Side-chain chemistry at an antibody interface with a TRASH domain protein

The target is a TRASH domain-containing protein from Myxococcia.

Target sequence: MLYDPICGRKVSAGSSGVICVEYKKRKYYFCSEGCRASFQREAERIRLHELARVGALLSSGKVRWGMA

Starting antibody Fv, with each chain numbered sequentially: VH: EVQLVQSGAEVKKPGSSVKVSCKASGGDIRYYQISWVRQAPGQGLEWMGVIFPYDSDTNYAQKFQGRVTITADESTSTAYMELSSLRSEDTAVYYCARGLRNEIDETYWGQGTLVTVSS VL: NFMLTQPHSVSESPGKTVTISCTRSSGSIGLYGAQWYQQRPGSAPTTVIYENSNRPSGVPDRFSGSIDSSSNSASLTISGLKTEDEADYYCQSDDFTINIDVFGGGTKLTVL

Nothing here has been measured: all structures and effects on binding are computed predictions.

Trial 1 mutates VH Ile104 to Phe and VL Leu31 to Phe. Predicted binding is much weaker than for the starting design. Ile104, in CDR-H3, nestles against target Val63 and Met67, while Leu31, in CDR-L1, only grazes target Met1. The variant cannot be placed reliably on the target, so its contacts are unknown. A rigid ring may fit poorly where a branched aliphatic chain sat, but the mutations are not tested separately.

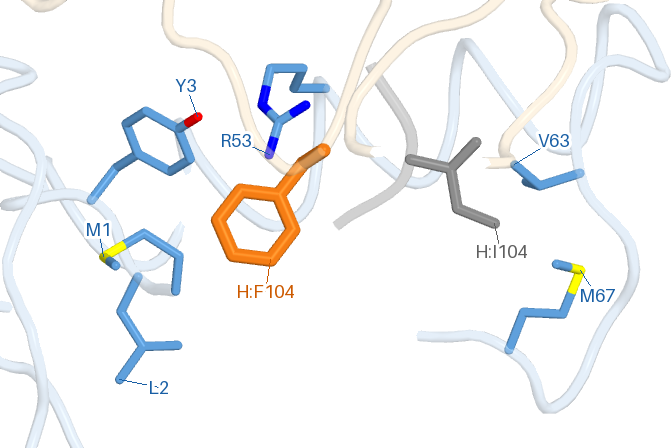
VH Ile104 to Phe, overlaid on the earlier pose near target Val63 and Met67, with the old side chain gray, the new one orange and target residues blue. In every panel, a dashed line is a polar contact in that particular model; the description keeps to bonds found in a majority of the models.

Trial 2 changes VH Tyr54 to Ala and VH Arg101 to Gly, a pair predicted to destabilize the complex greatly. Tyr54, in CDR-H2, lies against target Ile6 and Ser38 and hydrogen bonds to the serine. Arg101, in CDR-H3, forms a salt bridge with target Glu50. No dependable binding mode emerges, probably because the ring and the positive charge behind these contacts are both removed.

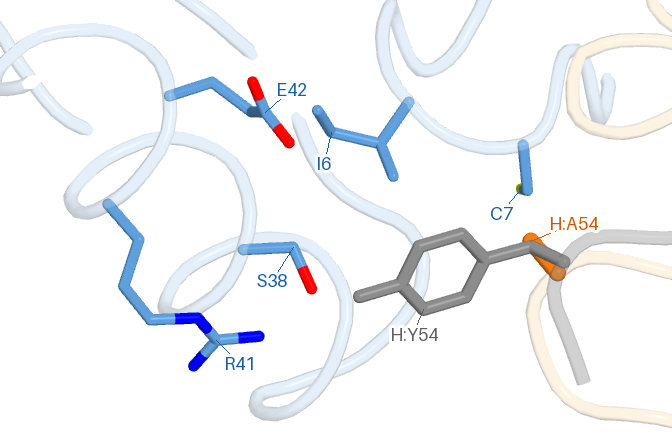
VH Tyr54 to Ala, with target Ile6, Cys7, Ser38 and Glu42.

In trial 3, VH Tyr32 to Gly comes with VH Asp55 to Leu, and predicted affinity is far lower. Tyr32, in CDR-H1, lightly brushes target Cys7, His49 and Arg53, and Asp55, in CDR-H2, pairs with target Arg9. The new arrangement is uncertain. Leucine cannot replace a salt bridge, however, and glycine may loosen a loop that the tyrosine supported.

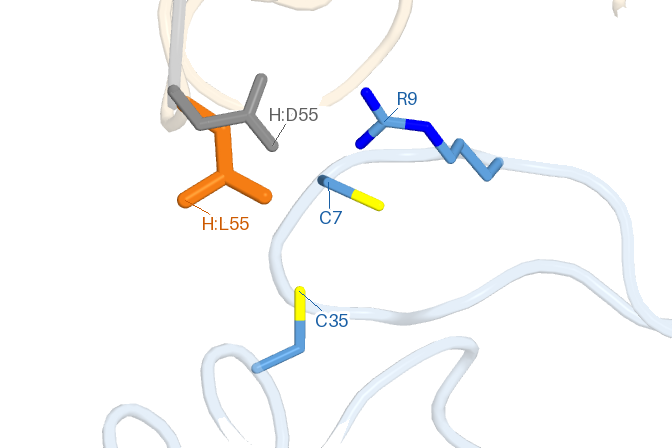
VH Asp55 to Leu, overlaid on the earlier pose beside target Cys7, Arg9 and Cys35.

Trial 4 combines VH Tyr54 to Leu with VH Ile104 to Trp and is predicted to be strongly deleterious. Again the modelled complex is too uncertain to read. Leucine lacks the hydroxyl that reached target Ser38, and tryptophan may be too bulky for the surface at target Val63 and Met67. The starting design remains the best design so far.

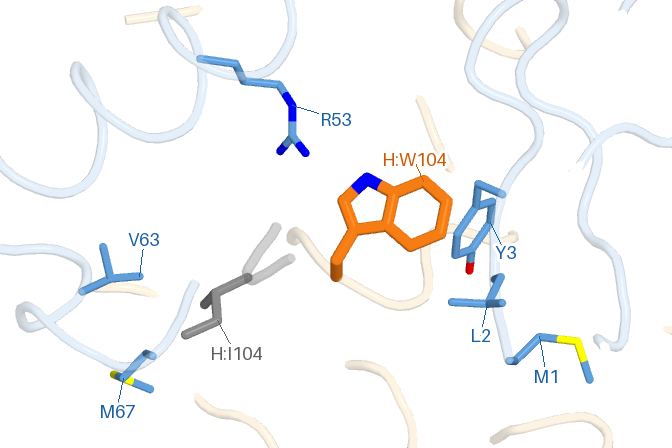
VH Ile104 to Trp, overlaid on the earlier pose near target Tyr3, Val63 and Met67.

Trial 5 mutates VH Leu100 to Pro and VL Leu31 to Glu. Together they are predicted to stabilize the complex. Proline, in CDR-H3, rests on target Tyr3 as leucine did, and VL position 31 still only skims target Met1. The gains appear nearby, where VH Arg101 now leans on target Pro5 and VH Ile104 reaches target Leu57. Proline restricts the backbone and may hold the loop in a better-fitting shape, although the glutamate could also help against this positively charged target. Both mutations are carried forward.

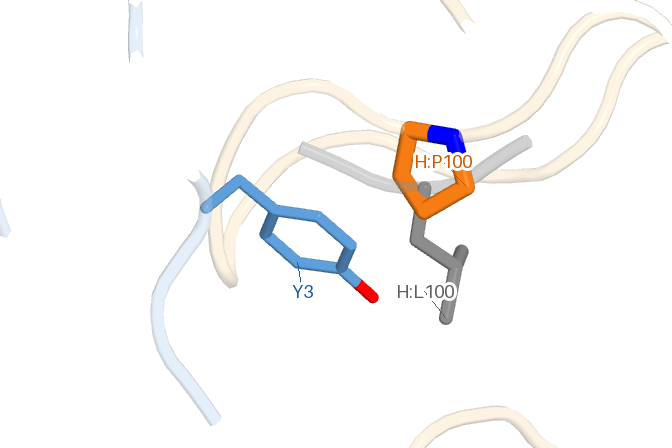
VH Leu100 to Pro, beside target Tyr3.

Trial 6 takes VH Tyr54 to Phe and VH Arg101 to Gly, and predicted binding is weaker than for the new best design so far. Phenylalanine keeps a ring against target Ile6 and touches Cys7, but gives up the tyrosine's hydrogen bonds to target Ser38 and Glu42. Glycine loses the salt bridge to target Glu50, along with the packing and backbone hydrogen bond at target Pro5. Either loss could explain the decline.

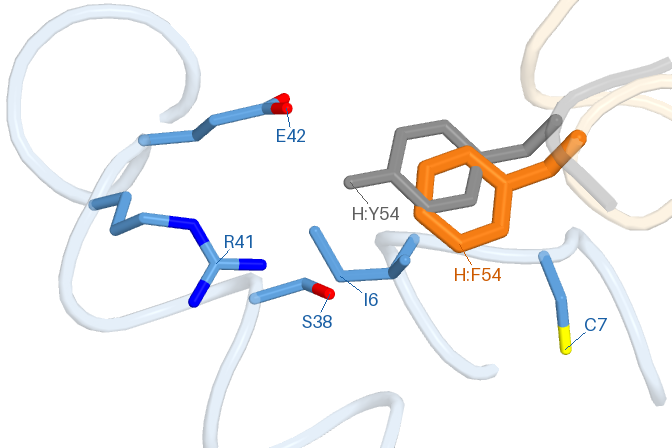
VH Tyr54 to Phe, with target Ile6, Cys7, Ser38 and Glu42.

Trial 7 pairs VH Tyr31 to Ile with VH Tyr54 to Leu. Predicted affinity is much lower. Tyr31, in CDR-H1, and Tyr54 each cover target Ile6 and hydrogen bond to target Glu42. The variant has no trustworthy placement, but aliphatic side chains plausibly serve this patch poorly, since it presents a hydrophobic surface next to polar groups and tyrosine can engage both.

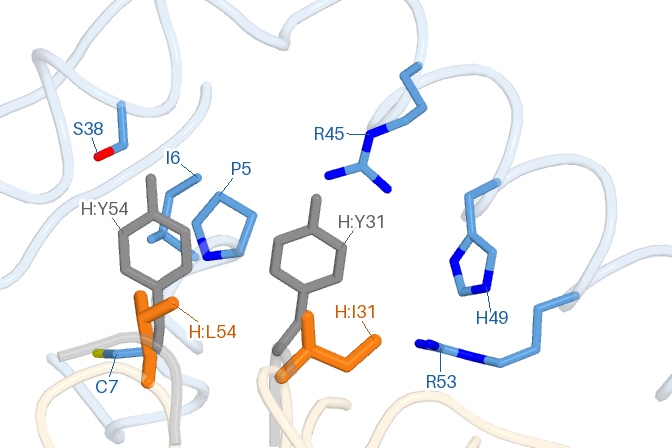
VH Tyr31 to Ile and VH Tyr54 to Leu, with target Ile6, Ser38, Arg45 and His49.

Trial 8 changes VH Asp28 to Thr and VH Asp105 to Asn, and predicted binding is much stronger. Position 28, in CDR-H1, has only glancing contact with target His49 before and after. Asp105, in CDR-H3, had a salt bridge to target Arg53, whereas asparagine just brushes target Tyr3. Elsewhere, VH Tyr31 and Tyr54 settle against target Glu42, and Tyr54 loses its hydrogen bond to target Ser38. These contacts do not readily explain so large a gain. One possibility is that a carboxylate cost more to strip of water than its interactions repaid. Both mutations join the best design so far.

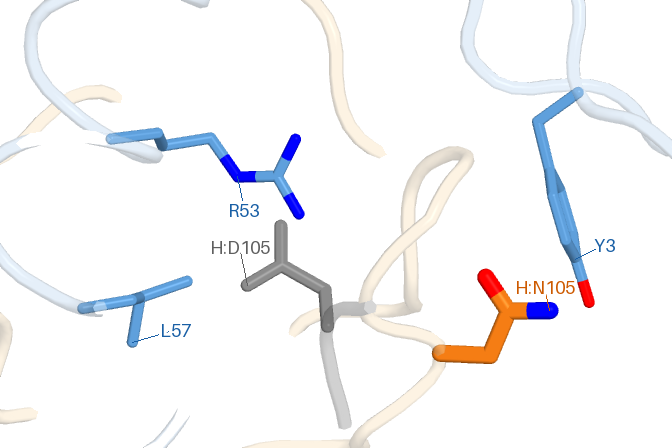
VH Asp105 to Asn, with target Tyr3, Arg53 and Leu57.

In trial 9, VH Tyr31 to His and VL Asp94 to Glu are predicted to destabilize the complex markedly. Histidine stays on target Ile6 and hydrogen bonds to its backbone, but lacks the tyrosine's contacts with target Glu42 and Ile46. VH Tyr32 and Tyr54 also lose packing against that helix. In CDR-L3, glutamate preserves the aspartate's salt bridge to target Lys10, so the histidine is the likelier cause, though this is not isolated.

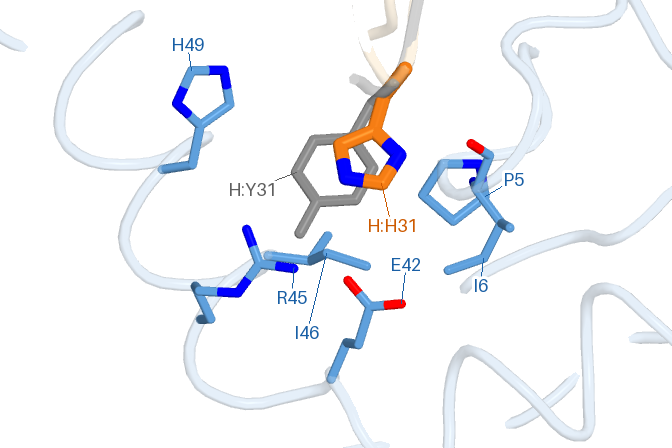
VH Tyr31 to His, with target Ile6, Glu42, Ile46 and His49.

Trial 10 mutates VH Tyr108 to Met and VL Asp94 to Asn. The pair is predicted to be neutral and is not kept. Tyr108, in CDR-H3, hardly reaches target Leu57, and methionine makes no lasting contact. Asparagine gives up the salt bridge to target Lys10, but VL Glu51 now pairs with that lysine and hydrogen bonds to target Tyr3. A neighbouring acid may thus compensate for the missing one.

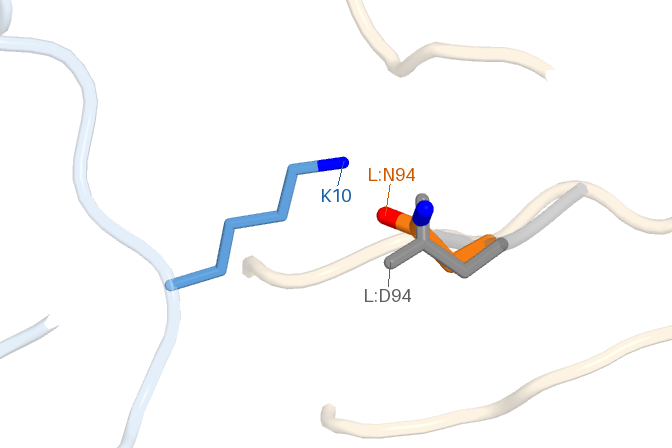
VL Asp94 to Asn, beside target Lys10.

Trial 11 introduces VH Arg30 to Tyr and VL Ser57 to Gln, with far lower predicted affinity. Arg30, in CDR-H1, forms a salt bridge with target Glu42 despite lying near target Arg45. Tyrosine there merely grazes target Ile6, and VH Tyr32 and Tyr54 lose packing on the helix. In CDR-L2, glutamine keeps the serine's contact with target Lys62 and exchanges a hydrogen bond to the backbone of target Gly61 for bonds to those of Ser60 and Lys62. Since that site remains well engaged, suspicion falls on the lost arginine.

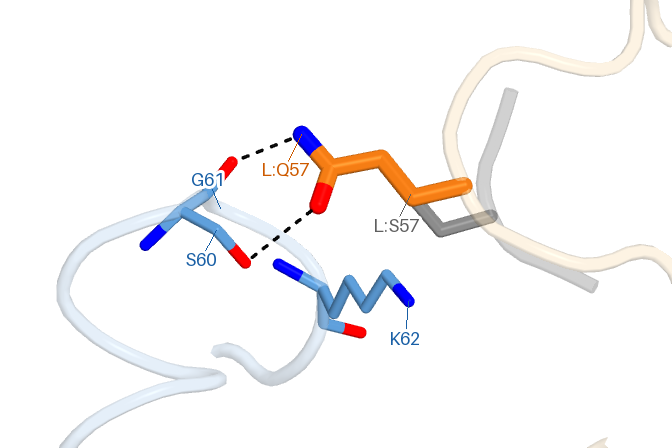
VL Ser57 to Gln, with target Ser60, Gly61 and Lys62.

Trial 12, VH Asp55 to Trp with VH Arg101 to Glu, is predicted to be deleterious. Tryptophan trades the salt bridge to target Arg9 for packing against target Gly34 and Cys35. Glutamate pairs with target Arg53, which was a like-charged neighbour of the arginine, but abandons target Glu50 and Pro5. The new contacts apparently do not repay the old ones.

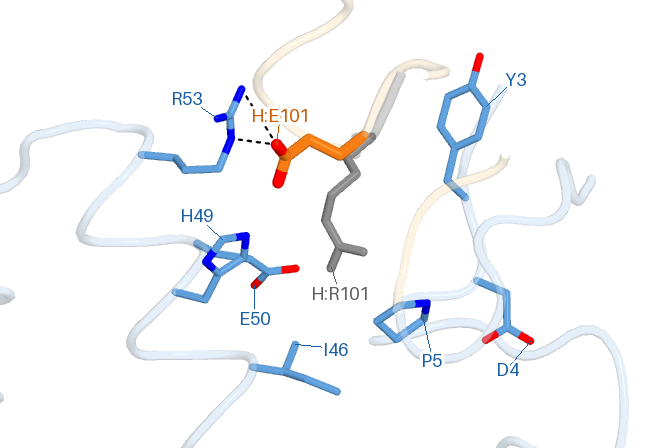
VH Arg101 to Glu, with target Pro5, Glu50 and Arg53.

Trial 13 changes VH Phe52 to Trp and VH Asn102 to Asp. Predicted binding is far weaker. Either ring at position 52, in CDR-H2, lies against target Arg9. Asn102, in CDR-H3, fits against target Leu2 and Tyr3 and hydrogen bonds to the Tyr3 backbone. Aspartate instead pairs with target Arg53, and the adjacent VH Glu103 loses its salt bridge to target Arg26. The aspartate side chain cannot donate a hydrogen bond as the amide does, which may release the loop from the target strand.

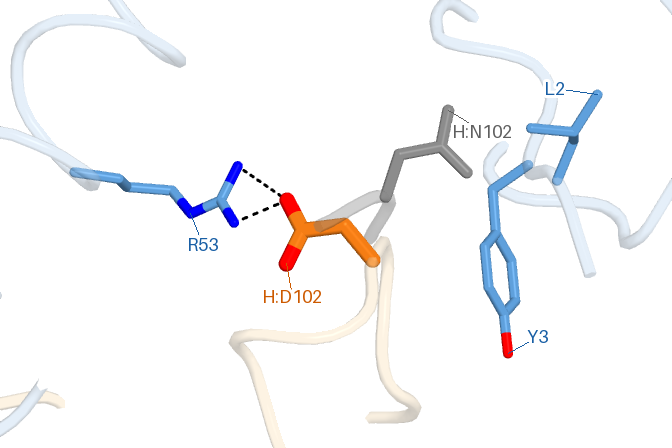
VH Asn102 to Asp, with target Leu2, Tyr3 and Arg53.

With VH Glu103 to Asp and VL Tyr32 to Gln, trial 14 leaves predicted affinity about the same, and neither mutation is kept. The shorter acid in CDR-H3 still reaches target Arg26, though it sits near the like charge of target Glu50. Position 32, in CDR-L1, hydrogen bonds to target Lys10 through its own backbone before and after, which probably explains why the side chain can change.

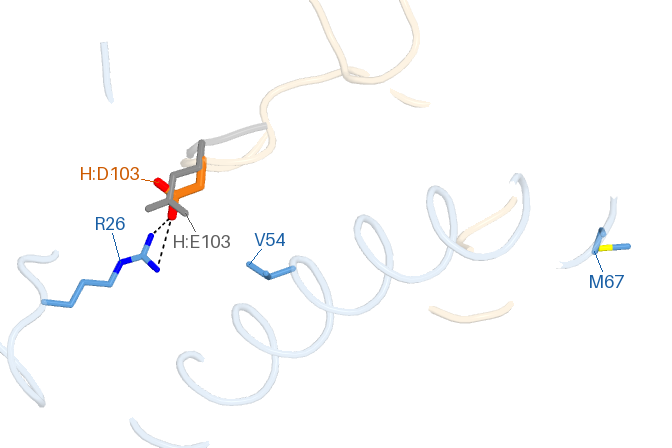
VH Glu103 to Asp, with target Arg26, Val54 and Met67.

Trial 15 mutates VL Glu51 to Ser and VL Asp94 to Thr, a combination predicted to be highly deleterious. Glu51, in CDR-L2, lightly touches target Met1 and Tyr3, and serine has no persistent contact. Threonine still lies against target Lys10 but offers no charge. Unlike in trial 10, no Glu51 remains to take over the salt bridge, which suggests that the lysine needs an acidic partner nearby.

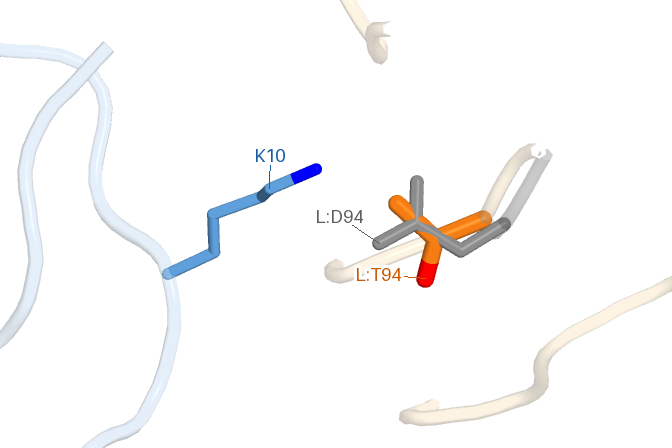
VL Asp94 to Thr, beside target Lys10.

In trial 16, VH Asn102 to Ile and VL Glu51 to Trp are predicted to destabilize the complex severely. Isoleucine only skims target Tyr3 and Arg53, without the asparagine's hydrogen bonds. VH Glu103 again parts from target Arg26, and VH Ile104 loses its packing against target Leu57. Tryptophan settles on target Met1 but removes an acid. The resemblance to trial 13 suggests that Asn102 helps position its neighbours in the loop.

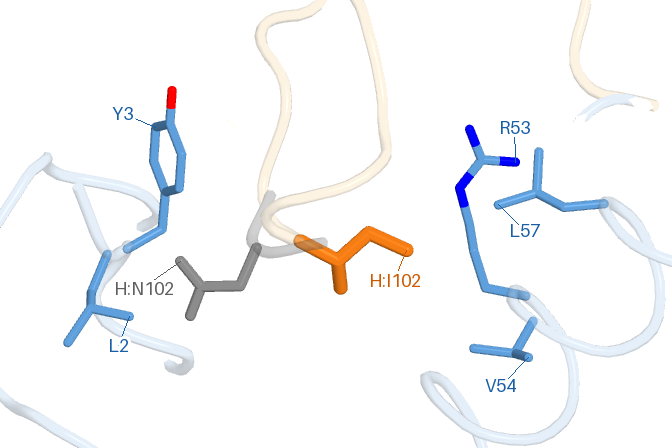
VH Asn102 to Ile, with target Leu2, Tyr3, Arg53 and Leu57.

The best design overall comes from trial 8, and its predicted binding is much stronger than that of the start. It carries VH Asp28 to Thr, VH Leu100 to Pro, VH Asp105 to Asn and VL Leu31 to Glu, and its interface is modelled with confidence.

Final design: VH: EVQLVQSGAEVKKPGSSVKVSCKASGGTIRYYQISWVRQAPGQGLEWMGVIFPYDSDTNYAQKFQGRVTITADESTSTAYMELSSLRSEDTAVYYCARGPRNEINETYWGQGTLVTVSS VL: NFMLTQPHSVSESPGKTVTISCTRSSGSIGEYGAQWYQQRPGSAPTTVIYENSNRPSGVPDRFSGSIDSSSNSASLTISGLKTEDEADYYCQSDDFTINIDVFGGGTKLTVL

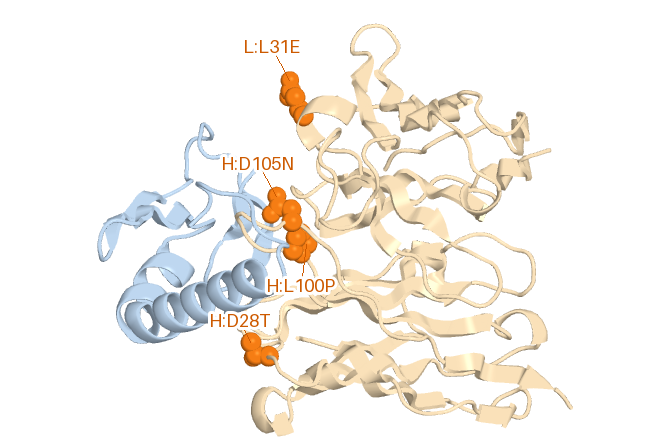
The final complex, with the target pale blue, the binder pale orange and the side chains that differ from the start as orange spheres.

Because the mutations come in pairs, what this target wants at any single position is an inference. Around target Ile6 and Glu42, the predictions favor tyrosines at VH 31 and 54, each offering a ring and a hydroxyl, with arginine at VH 30. They also favor matched charges: VH Asp55 and Asp57 at target Arg9, VH Arg101 at target Glu50, either acid at VH 103 for target Arg26, and an acid at VL 94 or 51 for target Lys10. In CDR-H3 they favor proline at VH 100 against target Tyr3, asparagine at VH 102 to bond with that residue's backbone, and isoleucine at VH 104 against target Leu57 and Val63.

The predictions argue against replacing the VH 31 and 54 tyrosines, putting a large aromatic ring at VH 104, removing the VH 102 amide or leaving target Lys10 without an acid. Yet they do not reward every charge: neutral threonine at VH 28 and asparagine at VH 105 are together preferred to aspartates, even at the price of a salt bridge.